# Hydrogenase maturation protease (Tautonia): a nanobody on an arginine-rich face

The target is the hydrogenase maturation protease from Tautonia, and the binder is a nanobody. The site poses a mixed chemical problem. Target arginines R75, R79, R99, R114 and R145 make it strongly positive, yet between them lie greasy patches: V80, V81 and P82 on one strand, W116 on another, and A152 on a helix beside acidic D151 and E153. A binder has to answer the charge without giving up snug nonpolar contact.

Structures and binding effects here are all computed, not measured: a model predicts each complex, and its rating of the interface decides whether a mutation counts as helping or hurting.

Target sequence: MATPSSATGPILVVGYGNRLRRDDAVGPMAAEEVARRGVPGVVAVSSHQLLPELAEQVASARVAIFVDARLADGRAGIRVVPIRPSESPLPIGHMGDPRRLLALAREVFGTSPRAWLVTVPATDLSTGEGLSPAAASGLREALGRIDGLLDAEGLAPSARRHRP

Starting binder: QVQLQESGGGLVQAGGSLRLSCAASGSISSAYVATWYRQAPGKQREWVATMFSDGDTRYASSVEGRFTLSRDNAKNTVYLQMNSLKPEDTAVYYCNLIDESDDYWGQGTQVTVSS

A model of the two together, with the target as the first chain:
Amino acid sequence: MATPSSATGPILVVGYGNRLRRDDAVGPMAAEEVARRGVPGVVAVSSHQLLPELAEQVASARVAIFVDARLADGRAGIRVVPIRPSESPLPIGHMGDPRRLLALAREVFGTSPRAWLVTVPATDLSTGEGLSPAAASGLREALGRIDGLLDAEGLAPSARRHRP
Amino acid sequence: QVQLQESGGGLVQAGGSLRLSCAASGSISSAYVATWYRQAPGKQREWVATMFSDGDTRYASSVEGRFTLSRDNAKNTVYLQMNSLKPEDTAVYYCNLIDESDDYWGQGTQVTVSS
Repeated sequence: MATPSSATGPILVVGYGNRLRRDDAVGPMAAEEVARRGVPGVVAVSSHQLLPELAEQVASARVAIFVDARLADGRAGIRVVPIRPSESPLPIGHMGDPRRLLALAREVFGTSPRAWLVTVPATDLSTGEGLSPAAASGLREALGRIDGLLDAEGLAPSARRHRP
Repeated sequence: QVQLQESGGGLVQAGGSLRLSCAASGSISSAYVATWYRQAPGKQREWVATMFSDGDTRYASSVEGRFTLSRDNAKNTVYLQMNSLKPEDTAVYYCNLIDESDDYWGQGTQVTVSS
């Protein structure tokens, strides 16, 4: 039974990166796996890069989860951080940072969701397909953390309103 | 660098209570998200409860009504009050705190509930 007055938008998972750059495929692969799982209320988008056209989808979401590779710096494991719209005045079209896309959603559509950035260490960004062992392990870990976020965020309207 | 120390675990009879603590040392942002996970032997890690930075709290259906999150901002400590414990609550409980810069994990504390 759905809550009649709570936010109705989906949880949006956006995985982005270049599939032809080895570990940089981890974001798109995560999004595709989330999509395959078919969780009600969750929409997953796999993209080569963040595009301004995603701003409307982001603005319509209740929660946005962005998944990307990050250059490994000796720290093991994935990283999860909350993010907010950037206040930096960058030109339109520079959407490599999800904080810029959140800002665009706010500016154009008047709203921006609670958002998370999940990053997976990348150790091999050479041209080619396939994840390094470290990135493959990171992908599995990222999916587990995404599941945790989906659980926490997906319970909000029901848990607070004492449904069923 | 931020380090997390979980404490408060132990052996308790079914129906009993425990309070877990997760204390952050070092410089953590005043706005953080706190999550407890648990993992029983041979099983995947399971989400238990989250307190968002604005104080909104969420619980897994298996623990709702029995477990309560709280925090003490002066001590940078998060608590998980666990009441009406059941044998299926037996697990290692892990604290996860997330601020603007990074997320942090404790090493876990064992909770064992005997029948």

Binder residues are numbered sequentially along the chain, not by an antibody scheme. In the starting model, binder F52 (CDR2) packs against target R114, W116, A152 and E153, while binder R58 hydrogen-bonds to the backbone of A152 and E153. In CDR3, binder I98 packs on V80 and W116, and D102 and D103 form salt bridges with target arginines.

## R to M at position 58 with D to M at position 103

Putting M at positions 58 and 103 of the binder is expected to lower affinity for the target by a wide margin, so the starting design stays the best design so far. R58 sits in CDR2, close to target R114 but hydrogen-bonded to the helix backbone. D103, in CDR3, pairs with target R145 and also bonds to the backbone of V80. The model cannot place either methionine reliably. A likely reason is that methionine, being uncharged, cannot replace these polar contacts, though the pair doesn't show which loss matters more.

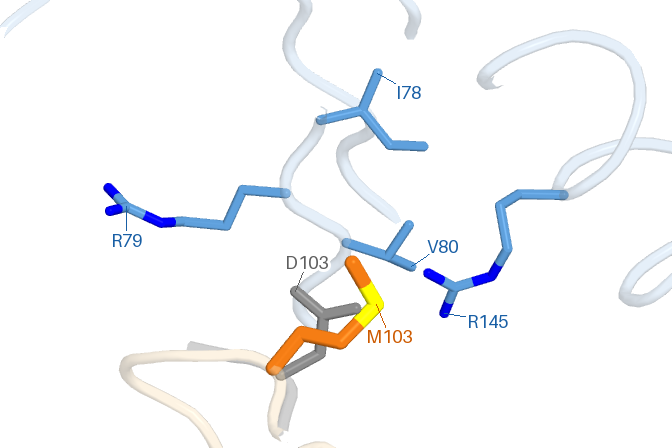
Close-up of D103M laid onto the earlier design's pose, with the old side chain gray, the new one orange and target residues I78, R79, V80 and R145 blue. Each close-up shows one of several predicted models, with close polar atoms joined by dashes; the text follows the consensus of the predictions, so the two can differ.

## F to W at position 52 with D to N at position 99

For the variant with F to W at position 52 and D to N at position 99, binding to the target probably deteriorates; the best design so far is unchanged. F52 fills a spot between target R114, W116, A152 and E153, whereas D99 only grazes V81 and P82. No trustworthy placement emerges for either new residue. Tryptophan's extra bulk may not fit where phenylalanine does, but the loss of charge at position 99 could also contribute.

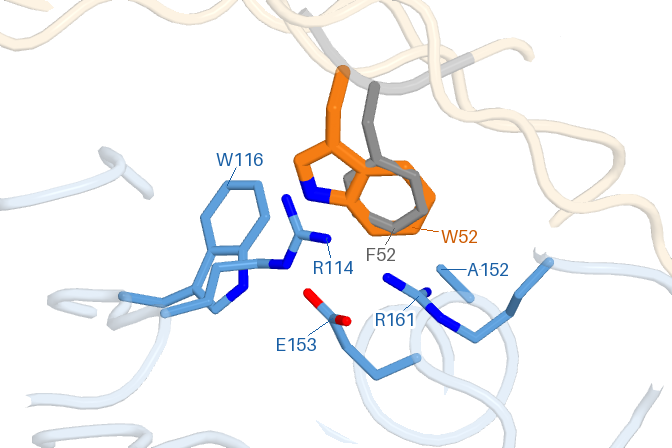
Close-up of F52W with target residues R114, W116, A152, E153 and R161.

## F to Y at position 52

Outcome of F to Y at position 52: the mutation is predicted to destabilize the complex with the target severely, and the candidate is not carried forward. Tyrosine keeps the aromatic ring and adds a hydroxyl. Even so, the contacts of F52 with R114, W116, A152 and E153 give way to a placement too uncertain to interpret. The added polar group is probably unwelcome in this packed spot.

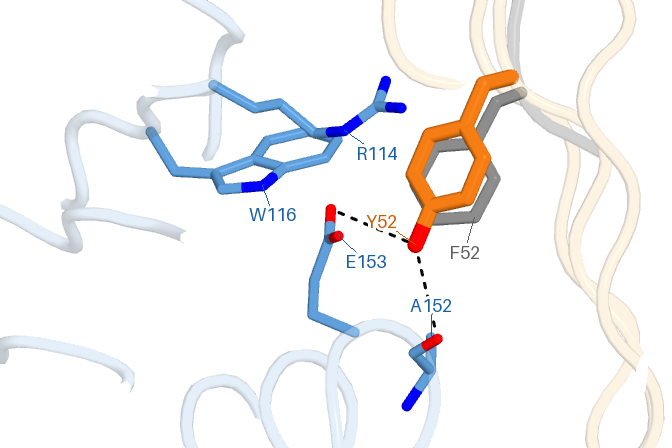
Close-up of F52Y with target residues R114, W116, A152 and E153.

## I to G at position 98 with E to D at position 100

Introducing I to G at position 98 and E to D at position 100 into the binder is computed to increase its affinity for the target greatly, and this candidate becomes the best design so far. Both residues sit in CDR3. I98 gives up its packing on V80 and W116, and G98 merely brushes P82. E100 had only light contact with V81, P82 and R84; D100 makes a backbone hydrogen bond to target R99. Elsewhere, binder V33 now packs on P82 as well. Removing bulk may let the loop settle better, but the two mutations cannot be credited separately.

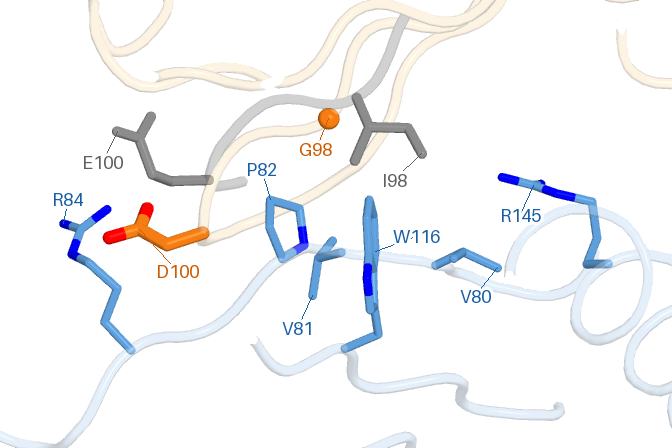
Close-up of I98G and E100D with target residues V80, V81, P82, R84, W116 and R145.

## F to Y at position 52 with D to S at position 103

As a result of F to Y at position 52 and D to S at position 103, predicted affinity decreases sharply, and the best design so far stands. In that design D103 has salt bridges to target R75 and R145, a backbone hydrogen bond to R75, and a side-chain hydrogen bond to the backbone of V80. Neither Y52 nor S103 gets a dependable position. Serine is polar but uncharged, so it cannot form those salt bridges. Y52 was already predicted to be harmful alone, leaving serine's share unclear.

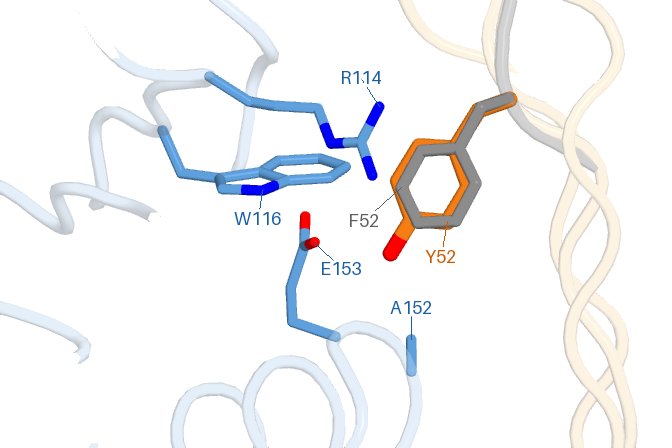
Close-up of F52Y laid onto the earlier design's pose, with target residues R114, W116, A152 and E153.

## D to L at position 100

Entry D to L at position 100 — effect: predicted to be strongly unfavorable for binding, so D100 is kept. The backbone hydrogen bond from D100 to target R99 disappears, and L100 has only slight contact with V81, P82, R84 and R99. A plausible reason is that leucine puts a greasy side chain beside two arginines, where a negative charge is better suited.

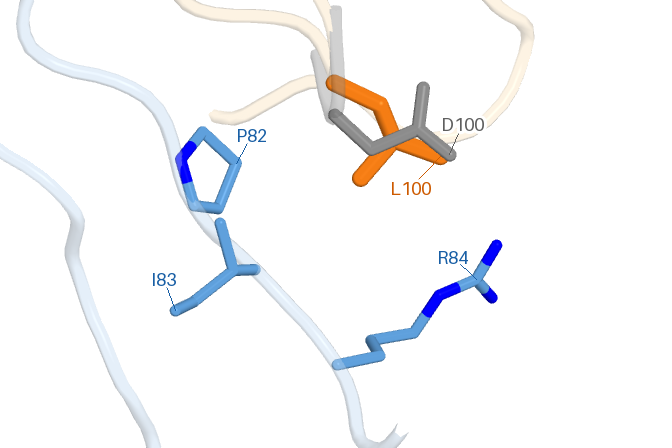
Close-up of D100L with target residues P82, I83 and R84.

## D to Y at position 54

D to Y at position 54 in the binder is expected to lower affinity for the target, and the best design so far stays as it was. D54, in CDR2, has only a light touch on target R114. Y54 holds no lasting contact with the target at all. Losing a negative charge near an arginine may explain the decline, although the original contact is too slight to make this certain.

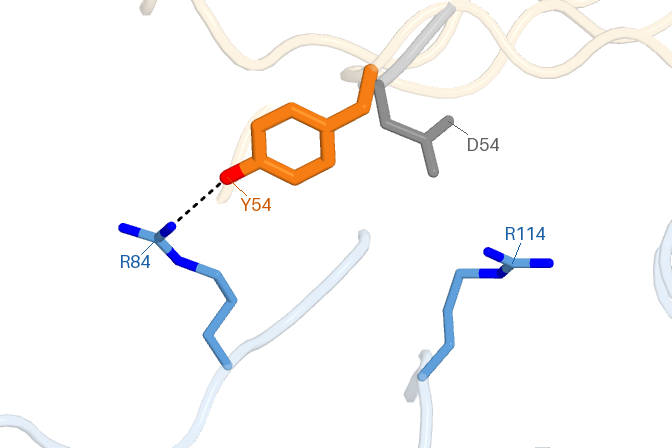
Close-up of D54Y with target residues R84 and R114.

## R to K at position 58

For the R to K variant at position 58, binding to the target probably deteriorates, and R58 remains. Arginine here lies uncomfortably near target R114, but it also packs on A152 and hydrogen-bonds to its backbone. Lysine keeps the positive charge yet loses both the bond and the packing, leaving a faint touch on A152. The helix contact, rather than positive charge itself, is probably what makes arginine useful.

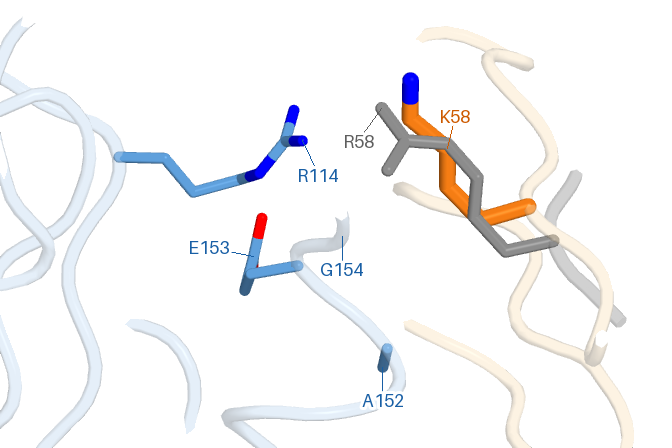
Close-up of R58K with target residues R114, A152, E153 and G154.

## G to A at position 98

Outcome of G to A at position 98: the mutation is predicted to stabilize the complex with the target further, and the candidate becomes the best design so far. G98 brushes only P82, while A98 lightly touches V80, V81 and P82. The likely benefit is a small nonpolar side chain facing a nonpolar strand, without much bulk.

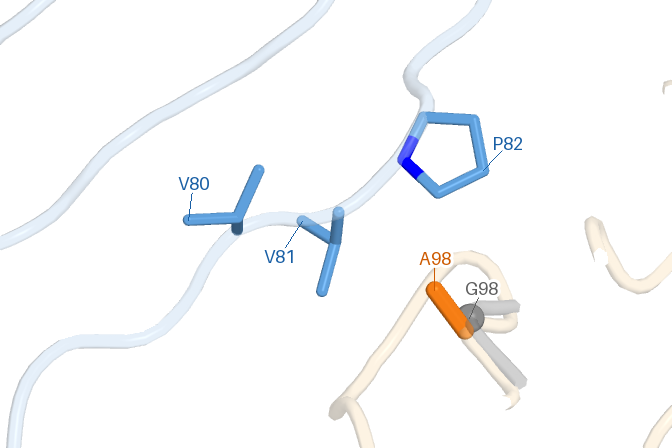
Close-up of G98A with target residues V80, V81 and P82.

## R to K at position 58 with A to P at position 98

Introducing R to K at position 58 and A to P at position 98 into the binder is computed to decrease its affinity for the target greatly; A98 and R58 are retained. P98 packs on target P82, but the binder shifts. K58 again loses the hydrogen bond to A152, and CDR3 loses the backbone bonds from D100 to R99 and from D103 to R75, along with D102's packing on R79. Proline's rigidity may disturb the loop, but lysine was predicted to be harmful by itself, so the blame is shared.

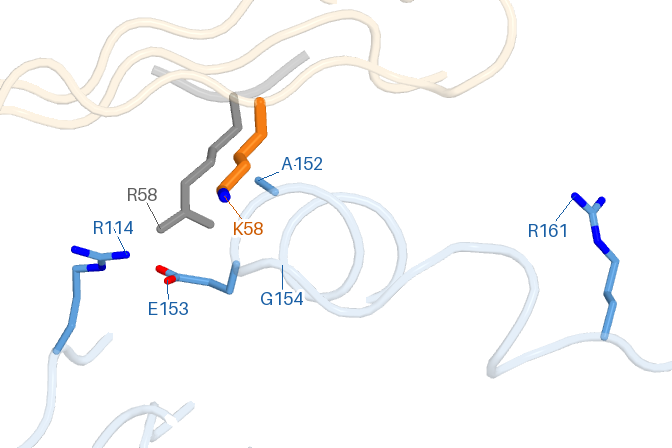
Close-up of R58K with target residues R114, A152, E153, G154 and R161.

## A to D at position 98

As a result of A to D at position 98, predicted affinity decreases severely, and alanine stays. A98 rests lightly against V80, V81 and P82; the model finds no settled position for D98. A charged side chain probably suits this nonpolar strand poorly, despite the arginines elsewhere on the site.

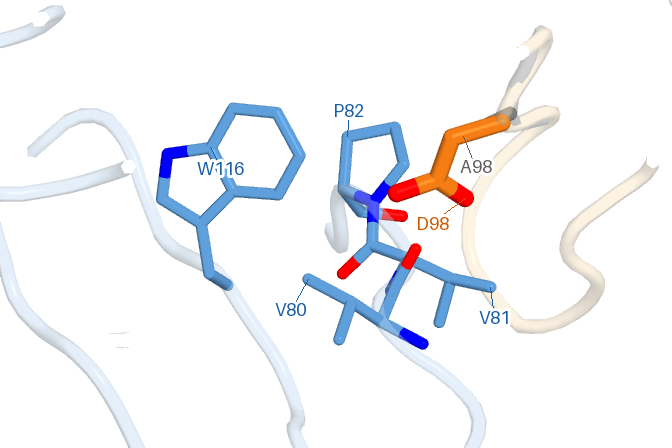
Close-up of A98D laid onto the earlier design's pose, with target residues V80, V81, P82 and W116.

## F to R at position 52 with D to L at position 99

Entry F to R at position 52 with D to L at position 99 — effect: predicted to be unfavorable for binding, so neither mutation is kept. R52 still packs on target R114, but sets two positive charges close together and loses W116, A152 and E153. L99 touches V81 and P82 as lightly as D99 did. D100 gains a salt bridge with R99, which evidently does not compensate. The lost aromatic packing and the charge clash are the likelier cause, though L99 may contribute.

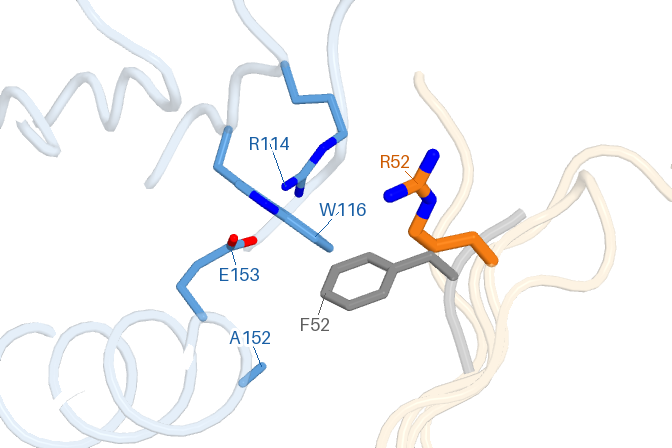
Close-up of F52R with target residues R114, W116, A152 and E153.

## R to Y at position 58 with S to D at position 101

R to Y at position 58 and S to D at position 101 in the binder are together expected to lower affinity for the target markedly, and the best design so far holds. Y58 packs on target R114 but no longer bonds to A152. D101 makes a backbone hydrogen bond to R75, where S101 only skimmed R79 and V81. The whole binder adopts a different pose, so these contacts do not isolate a cause; the missing helix bond is one possibility.

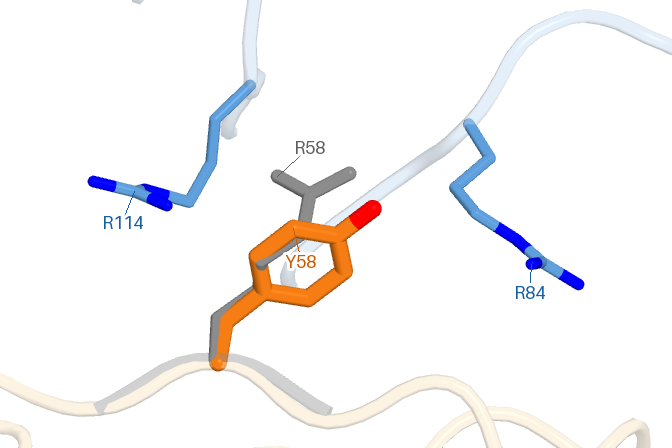
Close-up of R58Y with the old binder laid onto the new pose and target residues R84 and R114.

## R to D at position 58

For the R to D variant at position 58, binding to the target probably deteriorates badly, and arginine is kept again. Aspartate would remove the like-charge contact with target R62 and R114, yet the model cannot settle on a placement for it. Its shorter side chain probably cannot replace arginine's packing and hydrogen bond at A152.

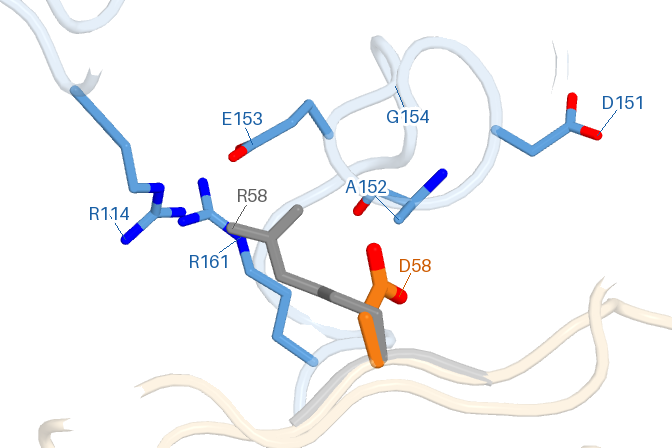
Close-up of R58D laid onto the earlier design's pose, with target residues R114, D151, A152, E153, G154 and R161.

## D to F at position 103

Outcome of D to F at position 103: the mutation is predicted to destabilize the complex with the target strongly, so D103 stays. Aspartate forms salt bridges with R75 and R145 and packs on V80. Phenylalanine has no charge to offer those arginines, the probable reason that no reliable placement is found.

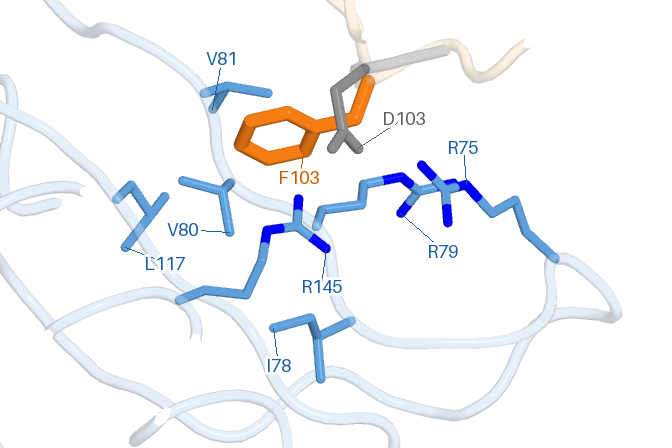
Close-up of D103F laid onto the earlier design's pose, with target residues R75, I78, R79, V80, V81, L117 and R145.

## F to K at position 52 with D to Q at position 100

Introducing F to K at position 52 and D to Q at position 100 into the binder is computed to decrease its affinity for the target greatly, and the best design so far is unchanged. K52 gains a salt bridge with E153 and a hydrogen bond to the backbone of A152, but sits near like-charged R114 and no longer packs on W116. Q100 keeps the backbone bond to R99 and adds contacts with R84. The new contacts do not explain so large a drop; lost aromatic packing at position 52 is one candidate reason.

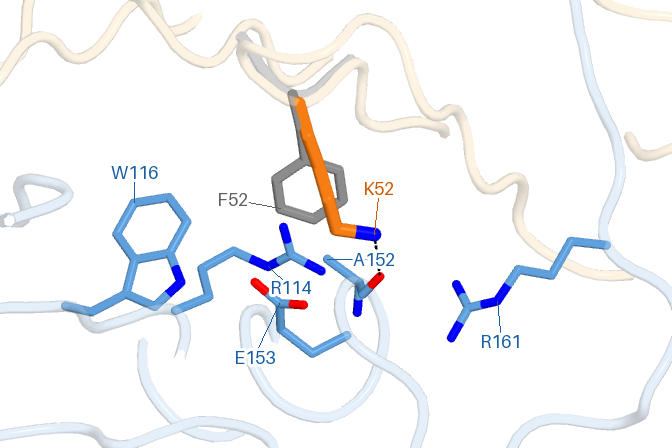
Close-up of F52K with target residues R114, W116, A152, E153 and R161.

## The best design overall

The best design overall carries I to A at position 98 and E to D at position 100, and is predicted to bind far better than the start. Whether it binds in reality is unknown.

Final binder: QVQLQESGGGLVQAGGSLRLSCAASGSISSAYVATWYRQAPGKQREWVATMFSDGDTRYASSVEGRFTLSRDNAKNTVYLQMNSLKPEDTAVYYCNLADDSDDYWGQGTQVTVSS

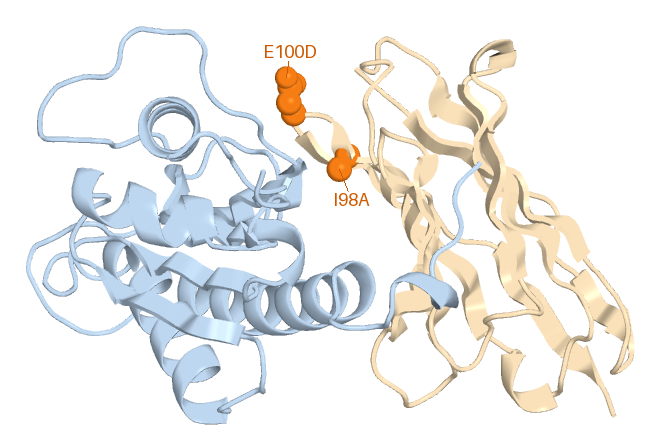
The whole final complex, with the target pale blue, the binder pale orange, and the side chains that differ from the start shown as orange spheres.

## What this target wants from a binder

The predictions favor phenylalanine at position 52, packed among R114, W116, A152 and E153. Tyrosine fails even alone; tryptophan, arginine and lysine also fare worse, though each was tried with a second mutation. Arginine at position 58 is favored for its grip on the A152 backbone. Lysine and aspartate fall short on their own, so neither matching its charge nor reversing it is enough.

In CDR3, the predictions favor a small nonpolar residue at position 98: alanine improves on glycine, aspartate is harmful, and proline is doubtful because it came with a second mutation. Aspartate suits position 103, between R75 and R145, and position 100, near R99. Leucine at 100 and phenylalanine at 103 are each predicted to be costly. The gain from shortening glutamate to aspartate at 100 was never separated from the change at 98.

D54 also appears worth keeping: the final model pairs it with target R163, and tyrosine there is predicted to weaken binding. V33, W47, D102 and W105 make contacts too, but were never varied, so their importance is untested. Overall, the predictions favor negative charge facing the arginines and compact nonpolar contact at the strands, and advise against bulk or charge at position 98 and polar replacements at position 52.